Nanobody substitutions against a DUF6876 domain-containing protein

The target was a DUF6876 domain-containing protein from Acetobacteraceae.

Target sequence: MTPEELQNALAGLTGSDTLIRHGLTRRVLMTRGVVFLAERAQAHWLTDLIVSHQADPRVRSEPFQVWTLAVDERTRSAVATMTNGNSETPLTTQEIPCTDFPLPAITLWLMQEANTWVMLLPSEY

Starting nanobody, numbered sequentially along the chain: EVQLVESGGGVVQPGGSLRLSCAASGFTSSFNTMYWYRQAAGIERELIASIFLTGSTKYADSVKGRFTISRDNSENTMYLQMNSLRAEDTGLYYCVKERPRPRPGGRVEVYEHWGQGTLVTVSS

Predicted structure:
């Protein structure tokens, strides 16, 4: 799938009535759009990265999390950042030395509902 | 253009039932958190029912056990089934939908969309 085809497909993912449990933890559910992204962009590592950061109490204490991946097209390095949506100041950052992620950027949200977390694309909310 | 239109309000005797509807247009779908608020004359608006992304629900103590929120994502419509109505349930009932929008730098701006309301009057 070309980057252009992927962007067009993601724009069409505006909701789902199905939530899929993340493999690393029972408390995180993913929308159909997130699963599609992970499969088509070979980006299960990104959903895993987001889940792994929940071990940090500073991250886990935020009930609404904005995760942004930005890829440097020249170097193929990337940076994942997390904010709480209220400020541009990142609460955490992780550098990725090399990725073949097909888009220059992507944003995922992680939202808490009681003891459960939902990972979704902004377009799905 | 985002729009919410409530319907189903009316006059009912105590102990009666009503079903309110909220038709949404211009919103994305099945995982949106939505709310019902009510406002009696001279009182602050009260959040009475919520339906969340997962489909889980939450109710104010004043309506718990009597009201049921639900939604039909294929029709983009939310409902409030109100049973065992009491005089204190009289008021203007609003549906509300939040729409968080991504902004630069990992910020999110939340827009609240309110319907015009539908009047429920419970009187003997």
């Amino acid at each position: 799938m070309t980057p252009e085809e992927l962007q067009n497909a993601l724009a069409g993912l505006t909701g789902s009535d199905t939530l899929i449990r993340h493999g690393l933890t029972r408390r995180v559910l993913m929308t159909r759009g997130v699963v599609f992204l992970a499969e088509r962009a070979q980006a299960h590592w990104l959903t895993d990265l987001i889940v792994s950061h929940q071990a940090d109490p500073r991250v886990r204490s935020e009930p609404f999390q904005v995760w942004t991946l930005a890829v440097d097209e020249r170097t193929r390095s990337a940076v994942a950042t997390m904010t709480n949506g209220n400020s541009e100041t990142p609460l955490t950052t992780q550098e990725i030395p090399c990725t073949d992620f097909p888009l220059p950027a992507i944003t995922l949200w992680l939202m808490q509902e009681a003891n459960t977390w939902v990972m979704l694309l902004p377009s799905e909310y | 253009e985002v729009q919410l239109v409530e319907s189903g309000g009316g006059v009912v005797q105590p102990g009666g039932s009503l079903r309110l509807s909220c038709a949404a247009s211009g919103f994305t779908s099945s995982f949106n958190t939505m709310y019902w608020y009510r406002q009696a004359a001279g009182i602050e608006r009260e959040l009475i029912a919520s339906i969340f992304l997962t489909g889980s629900t939450k109710y104010a103590d004043s309506v718990k056990g009597r009201f049921t929120i639900s939604r039909d994502n294929s029709e983009n419509t939310m409902y409030l089934q109100m049973n065992s109505l009491r005089a204190e349930d009289t008021g203007l009932y609003y549906c509300v939908k939040e729409r968080p929008r991504p902004r630069p730098g990992g910020r999110v701006e939340v827009y609240e969309h309110w319907g015009q309301g539908t009047l429920v009057t419970v009187s003997s």

All structures and binding effects described here are computed predictions, and none was measured in an experiment.

The first mutant changed the nanobody's Phe31 to Ser in CDR1 and Phe52 to His in CDR2, and was a far poorer predicted binder than the start. Phe31 had rested against the target's Ser16, and Phe52 against its Glu113. Trading two hydrophobic rings for polar side chains may have cost useful packing, but the mutant could not be placed reliably on the target.

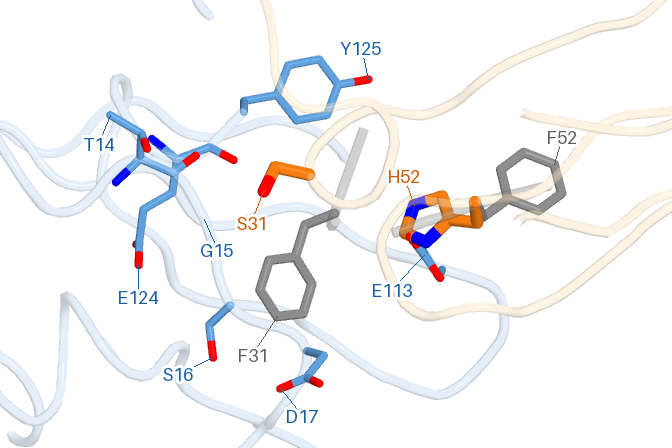
Phe31 to Ser and Phe52 to His, overlaid on the earlier pose near target Ser16 and Glu113, with old side chains gray, new ones orange and target residues blue. Here and below, any dashes link polar atoms that lie close in one sampled model; the text goes by what most predictions agree on, which may be fewer bonds.

Ser30 to Glu in CDR1, paired with Arg107 to His in CDR3, was predicted to bind much worse than the start. Ser30 had hydrogen-bonded to the backbone of target Asp17, and Arg107 had formed a salt bridge with target Glu88. No dependable complex emerged, though a new negative charge beside an aspartate and the loss of a positive one beside a glutamate were both plausible liabilities.

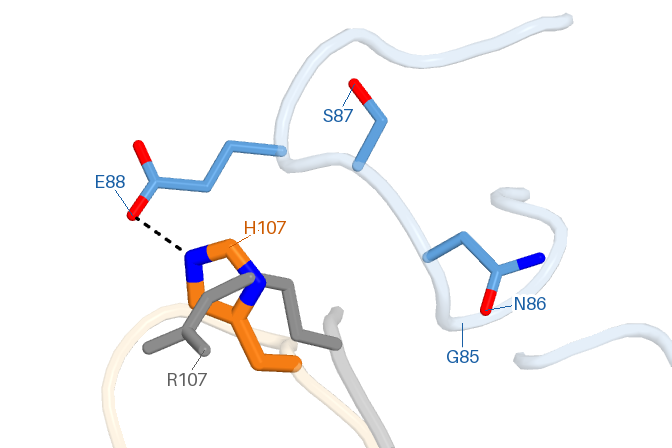
Arg107 to His beside target Ser87 and Glu88.

Changing Ser30 to Thr, Phe31 to Ile and Phe52 to Tyr gave a better predicted binder. Position 30 traded its contact with target Asp17 for a backbone-to-backbone hydrogen bond with target Thr14. Ile31 found no lasting partner, while Tyr52 lay against target Glu113 as phenylalanine had. The new bond may have helped, but no substitution was tested alone. All three were carried forward in the parent sequence, the best design so far.

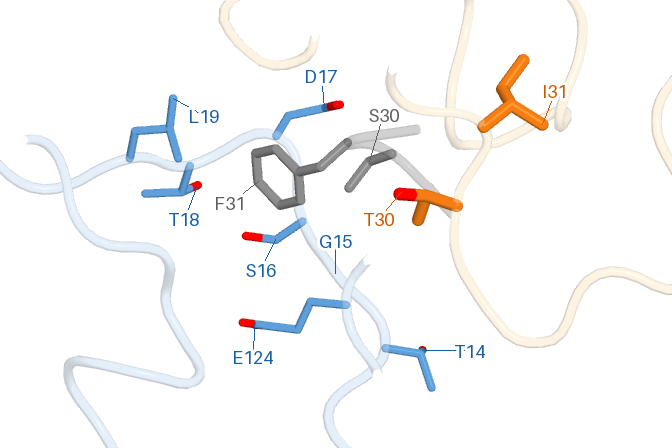
Ser30 to Thr and Ile replacing Phe31, near target Thr14, Ser16 and Asp17.

With Tyr52 to Trp and Leu53 to Val in CDR2, the nanobody was predicted to bind far worse than the parent sequence. Tyr52 and the backbone of Leu53 had engaged target Glu113, and the leucine had reached target Val118 and Tyr125. The mutant's placement was uncertain, but valine may have been too short or tryptophan too bulky.

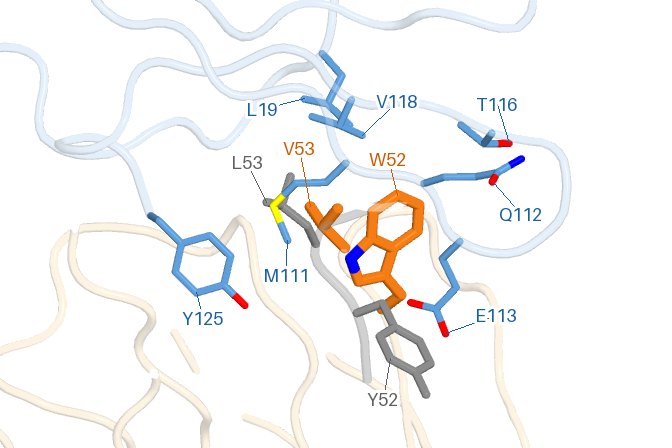
Tyr52 to Trp and Leu53 to Val near target Glu113, Val118 and Tyr125.

Asn32 to Leu in CDR1 and Val108 to Met in CDR3 made a much poorer predicted binder, with no trustworthy structure for the complex. Asn32 had hydrogen-bonded to the backbone of target Glu124, which a leucine side chain cannot do. Val108 had sat against target Phe64 and paired its backbone with target Gly85, an arrangement that a longer side chain might disturb.

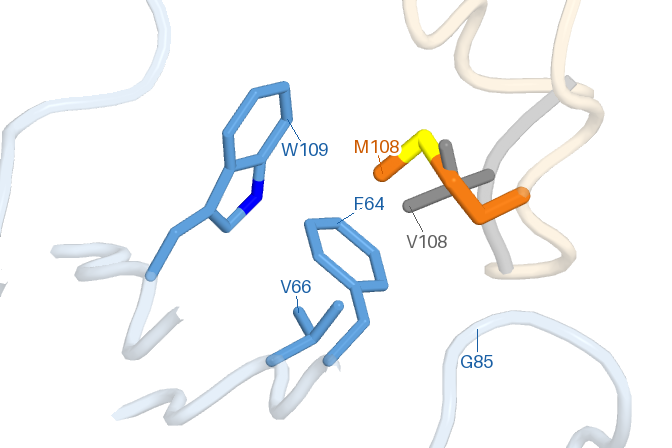
Val108 to Met among target Phe64, Gly85 and Trp109.

A mutant carrying Tyr52 to Phe and, in CDR3, Pro102 to Leu was predicted to bind worse. Phe52 still touched target Glu113, but Leu102 met target Thr107 where proline had met target Trp109. Nearby, Gly106 lost its backbone hydrogen bond to target Thr83, and Arg107 lost contact with target Ser87. This suggested that the rigid proline had helped hold CDR3 in shape.

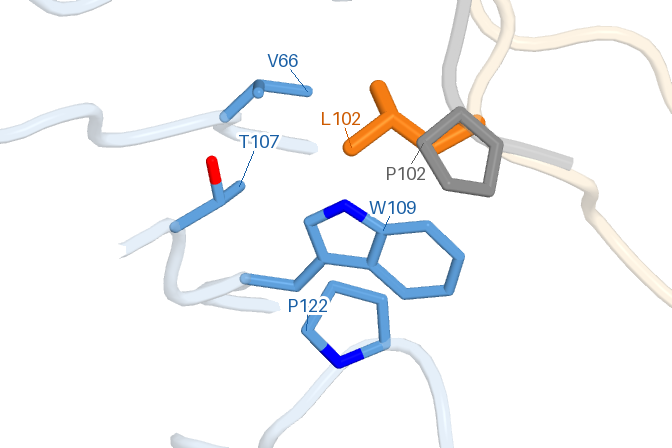
Pro102 to Leu near target Thr107 and Trp109.

Ser29 to Tyr, Thr54 to His and Arg107 to Lys, one in each CDR, together produced a far poorer predicted binder. Ser29 had hydrogen-bonded to the backbone of target Tyr125, and Thr54 to target Glu113 through both backbone and side chain. Rings may not have fitted where these small hydroxyl residues sat. Lysine kept the charge that had paired with target Glu88, but the complex was too uncertain to show whether that pairing survived.

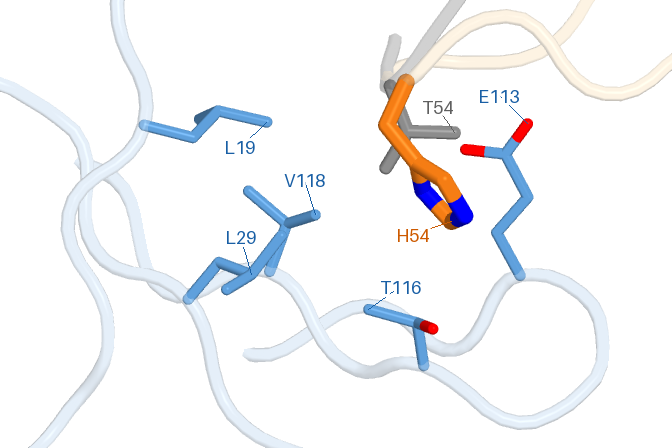
Thr54 to His near target Leu19 and Glu113.

The combination of Thr30 to Ser, Ser56 to Ala and Gly106 to Ser was predicted to bind much worse. Ser56, in CDR2, had only grazed target Glu113, while Thr30 and Gly106 had used their backbones to bond with target Thr14 and Thr83, respectively. Those contacts did not explain the drop, and the mutant had no convincing placement. CDR3 may have needed a backbone shape that glycine adopts more easily.

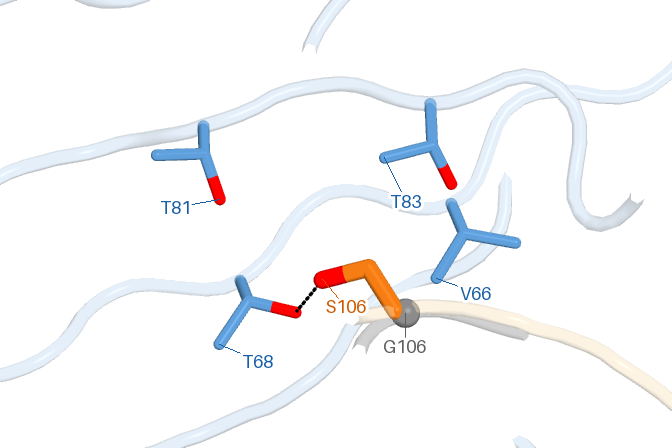
Gly106 to Ser near target Val66 and Thr83.

Thr33 to Leu in CDR1, together with Arg107 to Leu, was predicted to bind better. Leu33 replaced a hydrogen bond to target Tyr125 with packing against it. Leu107 gave up the salt bridge and lay along the target's Asn86, Ser87 and Glu88, so a positive charge was evidently dispensable there. The nanobody's Ser56 and Lys97 also gained hydrogen bonds, to target Glu113 and the backbone of target Tyr125, respectively. Both leucines joined the parent sequence.

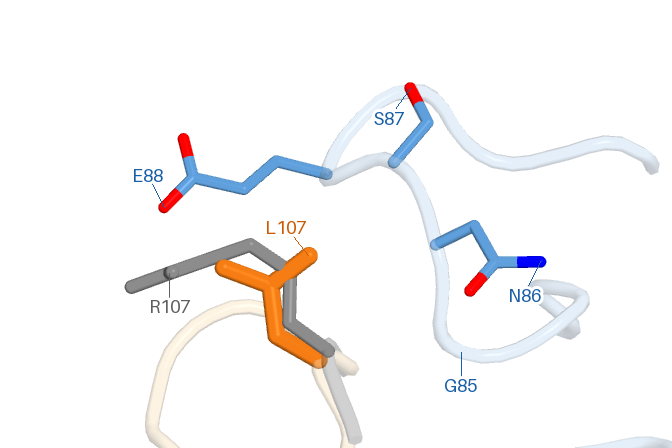
Arg107 to Leu along target Asn86, Ser87 and Glu88.

Substituting Ile31 to Phe and, in CDR3, Pro100 to Lys yielded a better predicted binder. Where isoleucine had lacked a steady contact, Phe31 nestled among the target's Gly15, Ser16, Leu19, Thr31, Val118 and Leu120, and bonded backbone to backbone with its Glu124. The same ring had touched only target Ser16 at the start, so its fit apparently depended on its neighbors. Lys100 kept proline's contacts with target Trp109 and Tyr125 and added target Phe64 and Met111, probably because its long hydrocarbon stem could extend across this nonpolar surface. Asn32 shifted its hydrogen bond to the backbone of target Tyr125, and Leu33 gained a backbone bond to that residue, while the recent bonds from Ser56 and Lys97 disappeared. This mutant became the parent sequence.

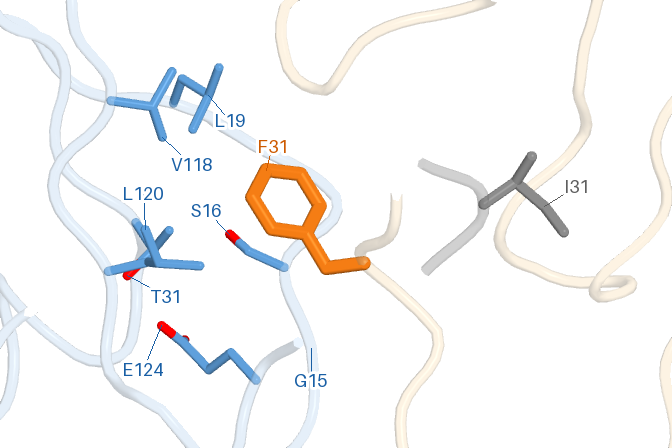
Ile31 to Phe among target Leu19, Val118 and Leu120, with the old binder overlaid on the new pose.

A mutant with Ser29 to Gly, Asn32 to Ser and Lys100 to Arg was predicted to bind about as well as the parent sequence, which was retained. Arg100 touched the same target residues as lysine, consistent with their similar length and charge. Positions 29 and 32 lost their hydrogen bonds to target Tyr125, and Phe31 slipped off target Leu120. A new backbone bond between Thr30 and target Glu124 may have compensated.

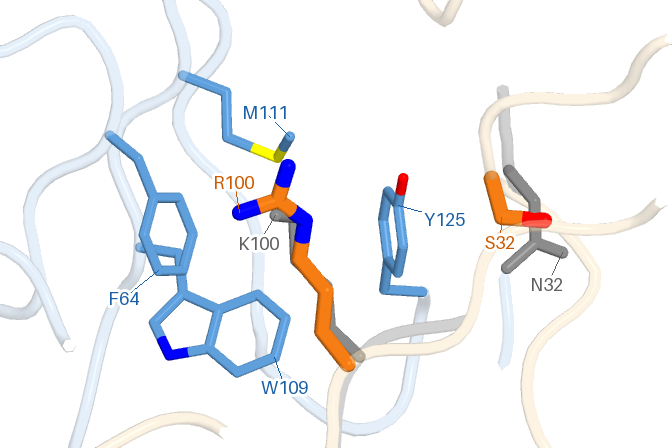
Lys100 to Arg and Asn32 to Ser near target Phe64, Trp109 and Tyr125.

Two CDR3 substitutions, Pro104 to Gly and Val108 to Trp, gave a far poorer predicted binder, for which no reliable complex was found. Pro104 had only brushed target Glu88, whereas Val108 had fitted against target Phe64, Gly85 and Trp109. Tryptophan may have overfilled that space, and glycine may have loosened the loop.

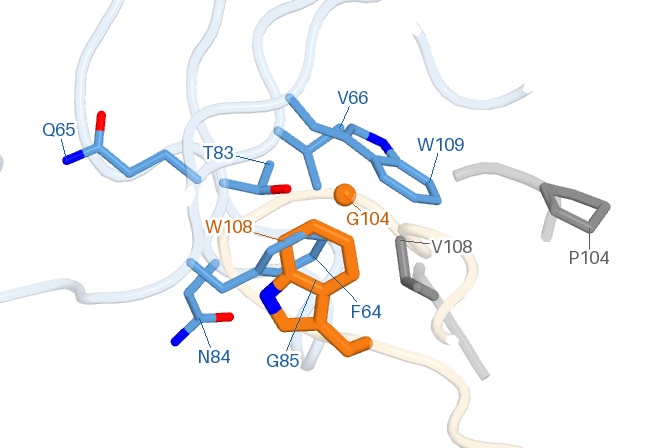
Val108 to Trp and Pro104 to Gly, overlaid on the earlier pose near target Phe64, Gly85 and Trp109.

After Ser29 to Thr and Lys100 to Leu, the nanobody was predicted to bind much worse. Thr29 bonded to the backbone of target Glu124 instead of Tyr125, and the shorter Leu100 missed target Met111. Phe31 also lost target Val118 and Leu120, and Leu33 its bond to target Tyr125. Reach may have mattered more than hydrophobicity at position 100, although the disturbed CDR1 could equally have been responsible.

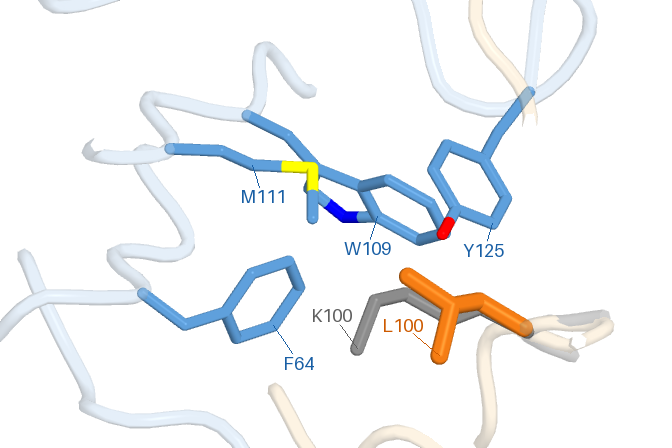
Lys100 to Leu near target Phe64, Trp109 and Met111.

Tyr52 to Lys with Leu107 to Gln was a much poorer predicted binder. Lys52 touched target Glu113 without forming a salt bridge, and Gln107 gained a hydrogen bond to target Glu88 but left target Asn86. The cost may have lain farther away, since Thr28 and Thr30 lost their backbone bonds to target Thr14 and Phe31 lost target Val118.

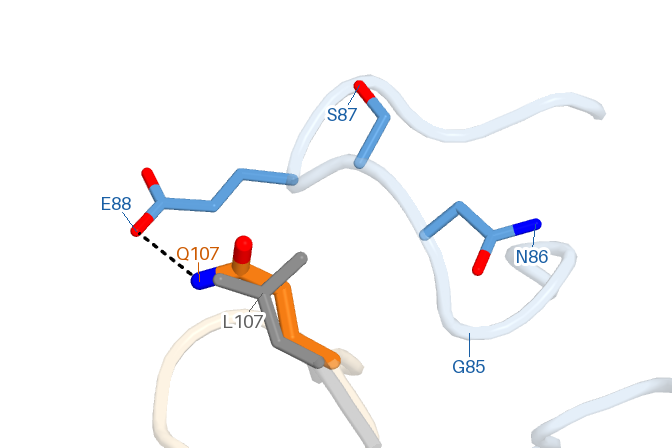
Leu107 to Gln beside target Asn86, Ser87 and Glu88.

Combining Pro102 to Tyr with Leu107 to Arg gave a mutant predicted to bind far worse. The nanobody sat differently on the target. Position 102 left target Trp109 for the target's Glu113, Val118, Leu120 and Tyr125, a surface previously held by CDR1 and CDR2, while Arg107 had no stable partner. Losing the proline may again have reshaped CDR3.

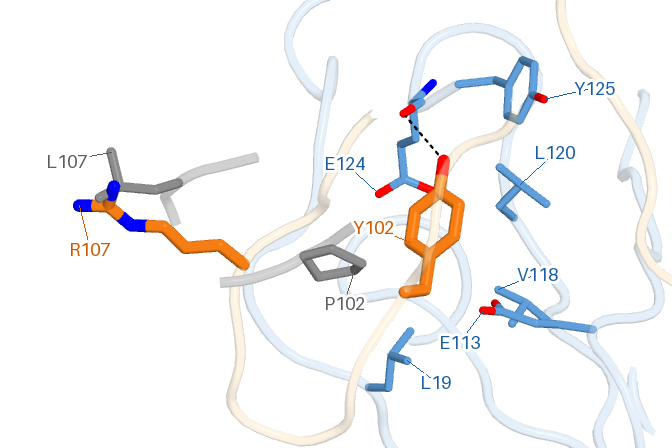
Pro102 to Tyr and Leu107 to Arg, with target Glu113, Val118 and Tyr125 shown and the old binder overlaid on the new pose.

Thr28 to Ser in CDR1 and Val108 to Ile resulted in a far poorer predicted binder. Ile108 kept all of valine's contacts, and the visible losses were in CDR1. Positions 28 and 30 no longer bonded to target Thr14, and Ser29 let go of target Tyr125. New bonds from Thr30 to target Ser16 and from framework Asn73 to target Asp17 apparently did not compensate. Either substitution could have caused the shift.

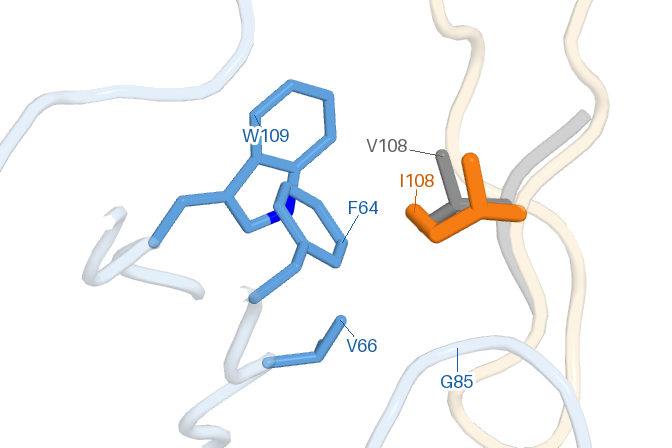
Val108 to Ile among target Phe64, Gly85 and Trp109.

With Phe31 to Trp and Asn32 to His, the nanobody was predicted to bind worse. Trp31 lay along the target's Gly15, Ser16 and Asp17, bonding to the Ser16 backbone, but no longer reached target Leu19, Val118 or Leu120. The larger ring probably did not fit that hydrophobic site. His32 lost asparagine's hold on target Tyr125, and Thr30 its bond to target Thr14.

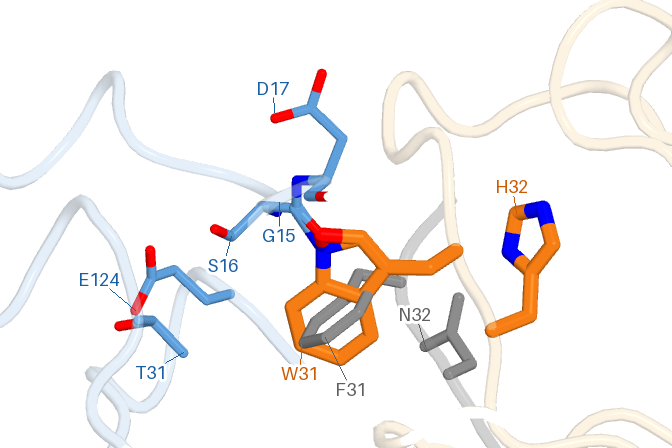
Phe31 to Trp and Asn32 to His near target Gly15, Ser16 and Asp17, with the old binder overlaid on the new pose.

The best design overall was the parent sequence formed by Ile31 to Phe and Pro100 to Lys. It was predicted to bind far better than the start, with a confidently modelled interface. Its net substitutions were Ser30 to Thr, Thr33 to Leu, Phe52 to Tyr, Pro100 to Lys and Arg107 to Leu.

Final sequence: EVQLVESGGGVVQPGGSLRLSCAASGFTSTFNLMYWYRQAAGIERELIASIYLTGSTKYADSVKGRFTISRDNSENTMYLQMNSLRAEDTGLYYCVKERKRPRPGGLVEVYEHWGQGTLVTVSS

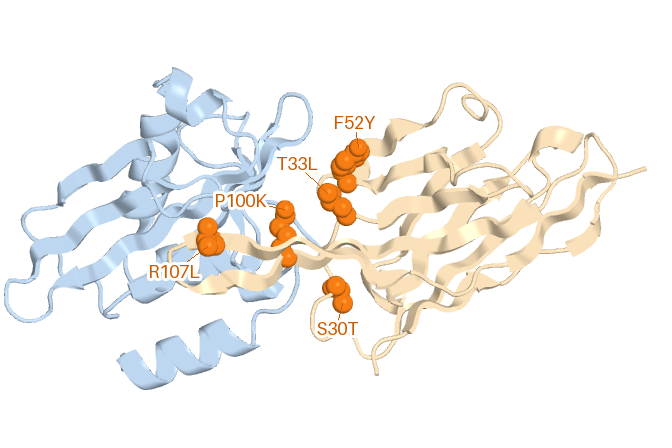
The final complex, with the target pale blue, the nanobody pale orange and side chains that differ from the start as orange spheres.

For this target, the predictions favored nonpolar packing supported by backbone hydrogen bonds. In CDR1, that meant phenylalanine at 31 against target Leu19, Val118 and Leu120, threonines at 28 and 30 bonding to target Thr14, and small residues at 29 and 32 joining Leu33 around target Tyr125. In CDR2, they favored Tyr52, Leu53 and Thr54 around target Glu113. In CDR3, they favored a long lysine or arginine at 100 spanning target Phe64, Trp109 and Met111, proline at 102, glycine at 106, leucine at 107 and a compact valine at 108 paired with target Gly85.

The predictions disfavored mutants that put tryptophan at 31 or 52, placed rings at 29 or 54, replaced Pro102 or Gly106, or enlarged Val108. Because every mutant carried several substitutions, these preferences apply most securely to the combinations tested.